A nanobody against a Parcubacteria cytotoxin

The surface this nanobody covers, on a cytotoxin from the Parcubacteria group, is formed by a strand near the target's N terminus and the helices that follow it. It mixes hydrophobic side chains with charged ones. None of these binders was made or assayed, and both the structures and the effects on binding are computed.

The target sequence: MSLLFTEPFKRDYGELPAKIQQALDKALKLLMSNARHPSLRARKLPGTEIWYARITRDYRFTFQHAGDSVILRRTGTHDILKRERKI

The starting nanobody: EVQLVESGGGLVQAGGSLRLSCAASGFISSNDFDYWYRQAPGKQRVVVASITPTGLTAYSNSVKGRFTISRDNAKNTVYLQMNSLKPEDTAVYYCARFPYRGGRGSFHWGQGTQVTVSS

Predicted complex (target, then binder):
Amino acid sequence: MSLLFTEPFKRDYGELPAKIQQALDKALKLLMSNARHPSLRARKLPGTEIWYARITRDYRFTFQHAGDSVILRRTGTHDILKRERKI
Amino acid sequence: EVQLVESGGGLVQAGGSLRLSCAASGFISSNDFDYWYRQAPGKQRVVVASITPTGLTAYSNSVKGRFTISRDNAKNTVYLQMNSLKPEDTAVYYCARFPYRGGRGSFHWGQGTQVTVSS
């Protein structure tokens, strides 16, 4: 499984606190090894092909499946889920 | 802003190894995403390896297990170690850097280095 970092995701990553950046990298490593790992709590946004997963209690990231790859879309607080649903 | 210069390409027999280097002018210690892309003749440029500001690496399925991206902050250099090379790895290889800190930033590309793998 490979990761494709989008421009919005890279900008979002830069706005995260340093500890959250580290936690996100650990979550991405888990995703690459076991997308069903319980700590990810990965779920599909209703009515879309967009998934979200847990970084910490307050932080999430969103992604889509693309064949053998995962397209990383956004990361931040849970507010990113509202933005994904609007578009 | 940085300038990127690739080196280390060349002609190699299948099963061989090459180490590509990407020298950056400027600071590279922790804050940018770094990439290696390749473009085979008549194909689109595609990412083969990436490394995050905190060091997480990711690879395309075609190179996973054979290629390794790394950084040396003291030399402002990003590397691509290519092992077990195959003819299908023949391409121009580009390094790229994308600033992750705010704004548009400048996406920086090198000029590319040719890798040719003979059977």

Numbering runs sequentially along each chain and follows no antibody scheme. At the start, CDR1 lies against target F5, K10 and Y13, CDR2 spans the strand and the helix carrying target D25, and CDR3 reaches target E7, K10, Y13 and G14. Each step edits the working design, meaning the best so far, and is compared with it.

The first step combines A to V at position 58 in CDR2 with G to S at position 105 in CDR3. The alanine touches target L3, and the glycine has no lasting contact. The predicted consequence is much better binding, and the pair enters the working design. V58 reaches target L3, F5 and M32, while S105 hydrogen-bonds to target R11. Binder N61 loses its bond to target D68, and binder Y100 leaves target Y13. Fuller hydrophobic packing and the new bond could both help, but their shares cannot be separated.

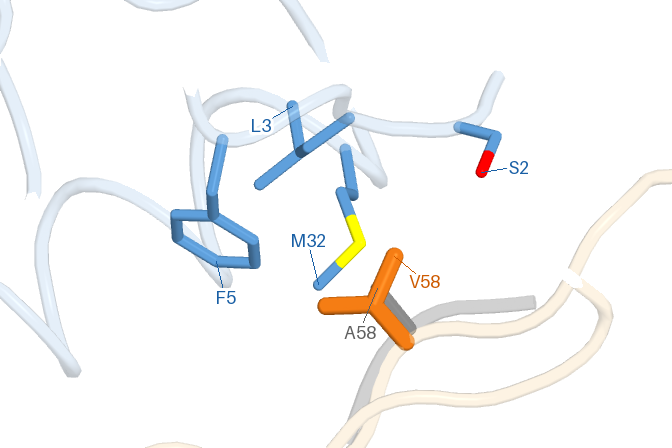
A to V at position 58, with the old side chain gray, the new one orange, and target S2, L3, F5 and M32 blue. Throughout, dashed lines are the polar contacts of just the one model drawn; the discussion ignores those that don't recur across predictions.

Next comes F to W at position 33 in CDR1, where the phenylalanine rests against target F5, K10 and Y13. With this edit, the modelled association seems to hold, and F33 stays. The tryptophan keeps those partners and adds target F9, while binder Y100 picks up target Y13 and Q21. A larger ring apparently fits, though the extra contacts bring no clear benefit.

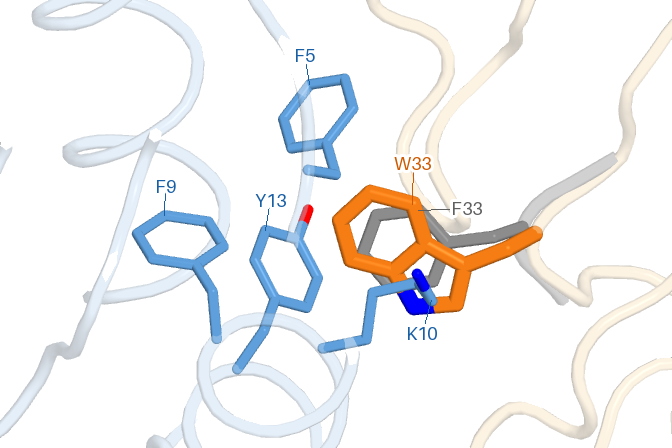
F to W at position 33, with target F5, F9, K10 and Y13.

Also in CDR1, Y to F at position 35 takes the hydroxyl off a tyrosine that leans on target K10 and hydrogen-bonds to it. The edit is a large predicted gain for binding and is carried forward. The ring still meets K10 and now touches target F5 too. Perhaps burying the hydroxyl costs more in lost hydration than its bond repays.

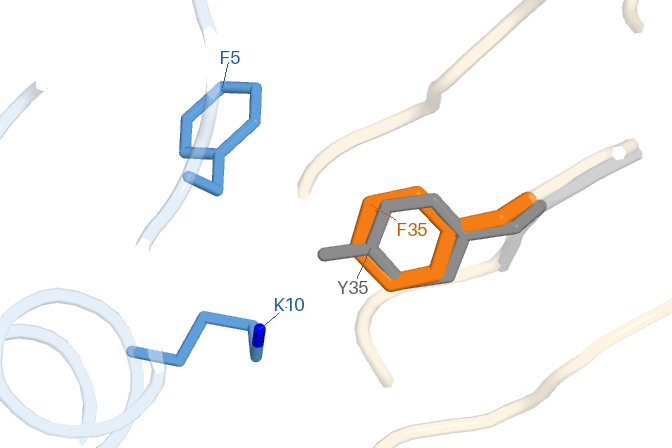
Y to F at position 35, with target F5 and K10.

P to F at position 53 replaces a CDR2 proline that sits against target Y13. Once it is introduced, the computed interaction weakens sharply, so the proline remains. The variant cannot be placed reliably on the target. Proline may be fixing the shape of the loop in a space too small for phenylalanine.

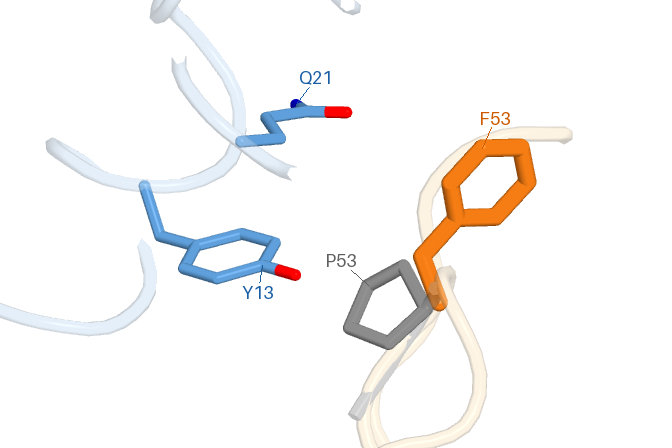
P to F at position 53, with target Y13 and Q21.

T to F at position 54 comes together with V to A at position 58, both in CDR2. The threonine hydrogen-bonds to target Y13 and D25, and the valine covers target L3, F5 and M32. Should both edits be adopted, the target is expected to be held far more weakly, and neither is kept. F54 lies against target Q21 and Q22 without the threonine's bonds, and A58 reaches only L3. Either loss could be responsible.

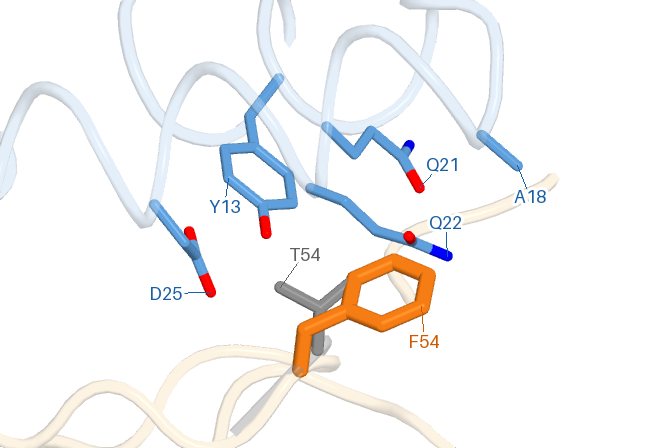
T to F at position 54, with target Y13, Q21, Q22 and D25.

Another step pairs F to Y at position 33 with F to I at position 35. Both original CDR1 rings touch target F5 and K10, and binder F33 also meets target Y13. The consequence here is far worse predicted binding, and both phenylalanines stay. No dependable arrangement of the complex emerges. The cause might be a buried hydroxyl at 33, the missing ring at 35, or both.

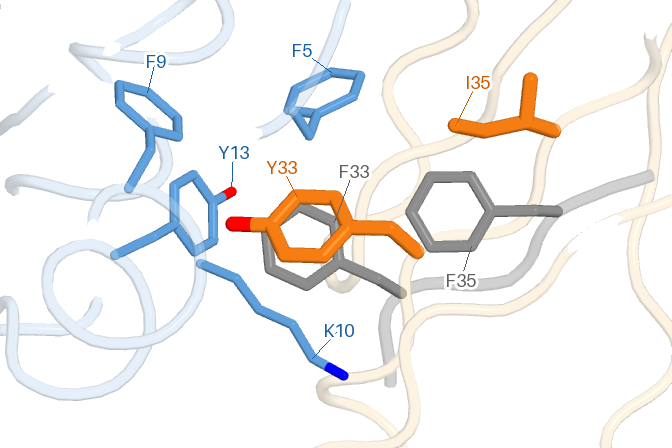
F to Y at position 33 and F to I at position 35, with target F5, F9, K10 and Y13.

T to W at position 54 changes only the threonine that bonds to target Y13 and D25. With tryptophan there, the modelled association deteriorates badly, and the edit is dropped. The nanobody sits differently, with W54 against target T6, E7 and P8. The original site probably cannot take a bulky ring in place of a small hydrogen-bonding group.

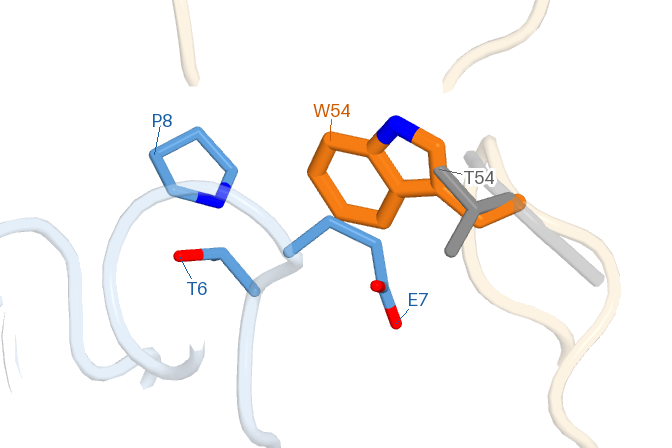
T to W at position 54, with the old binder laid onto the new pose beside target T6, E7 and P8.

P to E at position 53 puts an acid where the proline meets target Y13. This is a heavy loss for predicted binding and is set aside. The binder's placement becomes uncertain. As with phenylalanine, losing proline's backbone restraint is a plausible cause, and the charge may add to it.

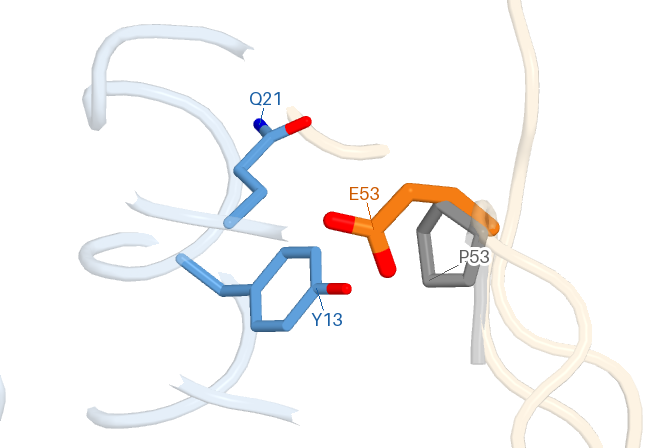
P to E at position 53, overlaid on the earlier design's pose, with target Y13 and Q21.

In CDR3, F to W at position 98 enlarges a ring lying along target E7, K10 and R11. Once it is introduced, the computed interaction persists essentially unaltered, and F98 is retained. The tryptophan touches K10 and R11 but no longer E7. Either ring can presumably lie along the carbon chains of these basic residues.

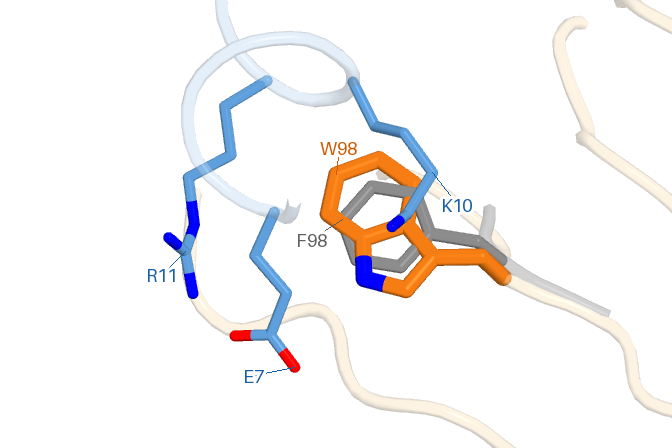
F to W at position 98, with target E7, K10 and R11.

P to D at position 53 puts a shorter acid in the proline's place against target Y13. Should it be adopted, the target is predicted to be held much more weakly, so the working design is unchanged. The model offers no trustworthy pose. An aromatic and two acids all fare poorly, which suggests that the proline itself matters.

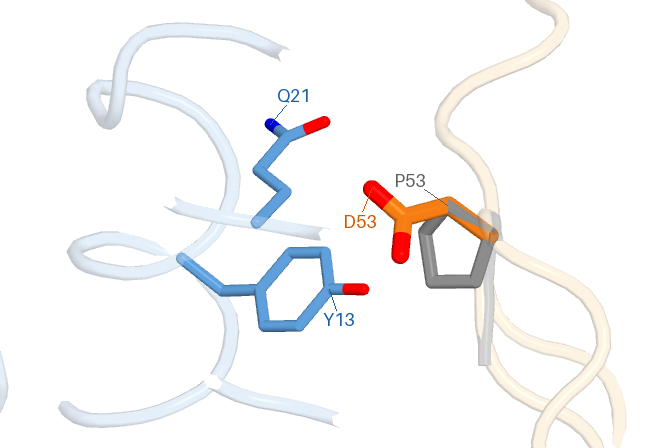
P to D at position 53, overlaid on the earlier design's pose, with target Y13 and Q21.

L to T at position 56 shortens a CDR2 side chain that nestles among target D25, L28, K29 and M32. The predicted result is a steep fall in binding, and leucine stays. The complex has no well-defined geometry. Threonine is likely too short and polar to cover this face of the helix.

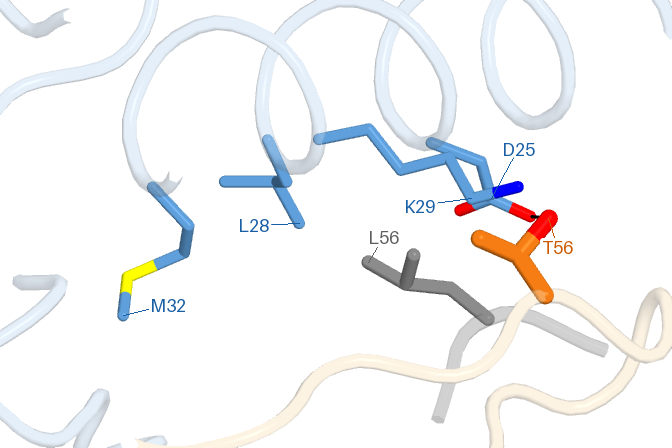
L to T at position 56, with target D25, L28, K29 and M32.

R to K at position 104 exchanges a CDR3 arginine that only grazes target R11. With lysine, the modelled association seems about the same, and the arginine is left in place. The lysine makes no persistent contact, so this side chain probably contributes little to the interface.

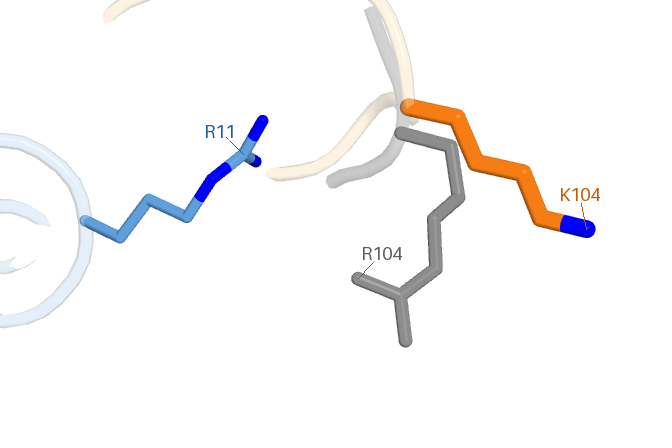
R to K at position 104, with target R11.

F to D at position 33 swaps the ring among target F5, K10 and Y13 for a small acid. The edit is a major predicted loss and is not kept. The nanobody finds no convincing position. Since tryptophan is tolerated, the site seems to need a broad hydrophobic surface, which a charge opposite to that of K10 does not replace.

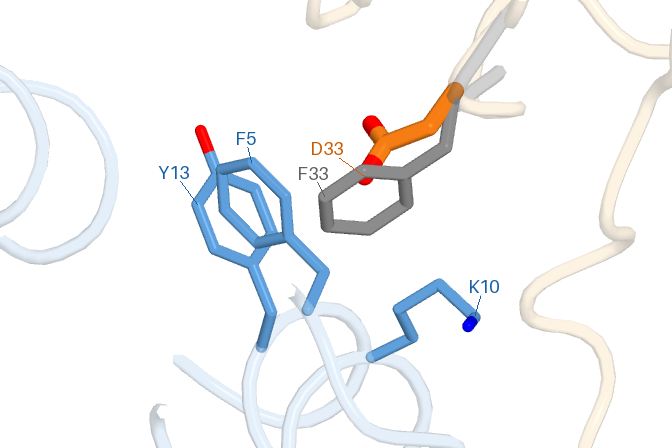
F to D at position 33, overlaid on the earlier design's pose, with target F5, K10 and Y13.

T to S at position 52 removes a methyl from a CDR2 threonine that touches target F5 and hydrogen-bonds to target D25. Once serine is introduced, the computed interaction weakens greatly, and threonine remains. The bond to D25 survives, but the F5 contact goes, and binder L56 loses target M32. The methyl appears to support the surrounding hydrophobic packing.

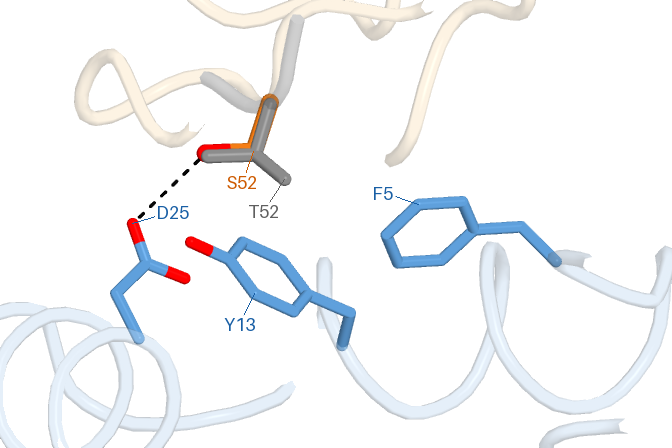
T to S at position 52, with target F5, Y13 and D25.

T to V at position 52 replaces the hydroxyl of that same threonine, between target F5 and D25, with a methyl. Should valine be adopted, the expected hold on the target is far weaker, so it is passed over. There is no reliable pose to inspect, but valine's side chain cannot hydrogen-bond to D25. Taken with serine, this suggests that both parts of threonine are needed.

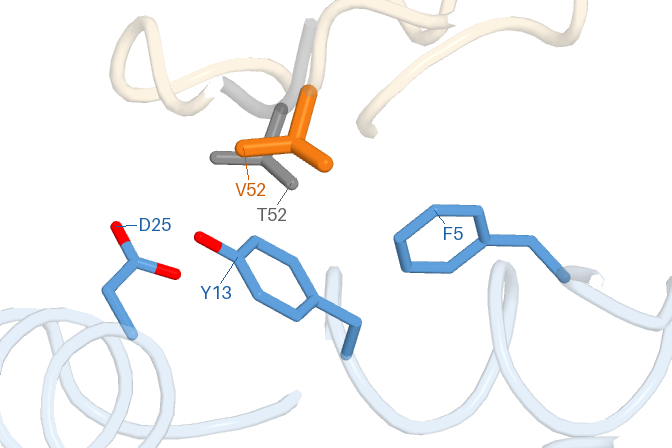
T to V at position 52, with target F5, Y13 and D25.

P to I at position 99 alters a CDR3 residue with no stable target contact. Predicted binding improves, and the edit joins the working design. The isoleucine has no stable contact either, but binder Y100 now lies against target R11 and hydrogen-bonds to target E15. Binder T54 gains target Q22, and binder F98 gives up target E7. The effect looks indirect, perhaps because removing the proline lets the loop settle differently.

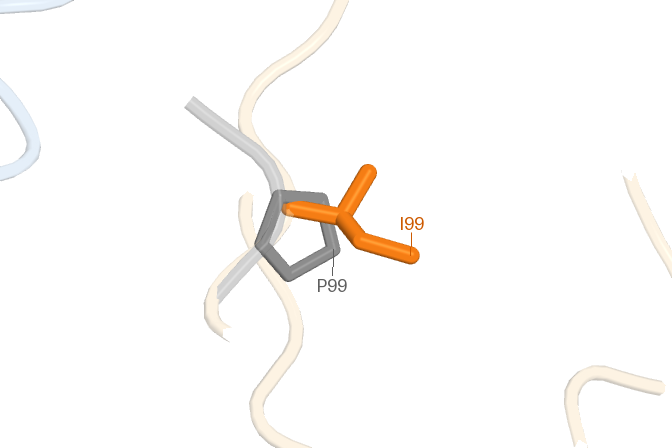
P to I at position 99, with no target residue near enough to be drawn.

V to E at position 58 is tried with G to L at position 103 in CDR3. The valine contacts target L3, F5 and M32, and the glycine backbone hydrogen-bonds to target R11. With these edits, the modelled association deteriorates severely, and neither is carried forward. The binding mode is left unresolved. A charge in the hydrophobic patch could explain this, as could a bulky residue where the loop may need glycine.

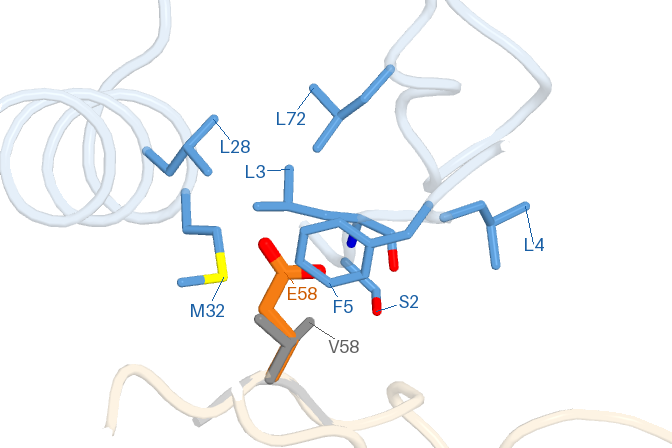
V to E at position 58, overlaid on the earlier design's pose, with target residues including L3, F5, L28 and M32.

The best design overall carries Y to F at position 35, A to V at position 58, P to I at position 99 and G to S at position 105. Its interface is modelled with confidence, and it is predicted to bind far better than the start.

Its sequence: EVQLVESGGGLVQAGGSLRLSCAASGFISSNDFDFWYRQAPGKQRVVVASITPTGLTVYSNSVKGRFTISRDNAKNTVYLQMNSLKPEDTAVYYCARFIYRGGRSSFHWGQGTQVTVSS

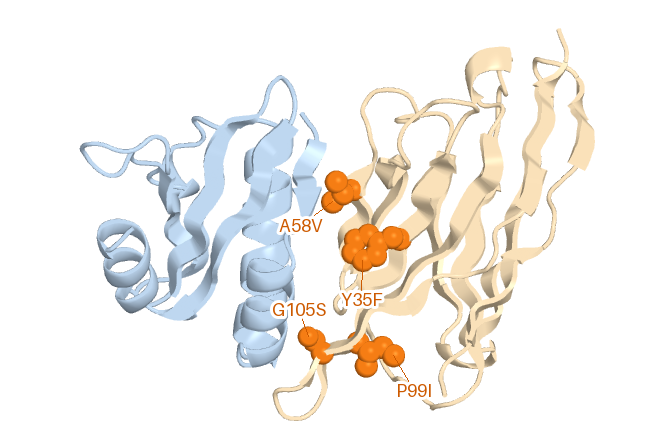
The whole final complex, with the target pale blue, the binder pale orange, and side chains that differ from the start as orange spheres.

The predictions favor a binder that surrounds target F5 with hydrophobic groups while satisfying the polar residues nearby. In CDR1 that means phenylalanine or tryptophan at 33, and phenylalanine over tyrosine at 35. In CDR2 it means threonines at 52 and 54 bonding to target D25, proline at 53 against target Y13, and leucine at 56 along the helix. Valine at 58, over target L3, F5 and M32, and serine at 105, bonding to target R11, are favored as a pair. CDR3 looks more forgiving, accepting phenylalanine or tryptophan at 98 and arginine or lysine at 104, and preferring isoleucine to proline at 99. The predictions argue against acids at 33 and 53, large rings at 53 and 54, a short polar residue at 56, and even close relatives of threonine at 52.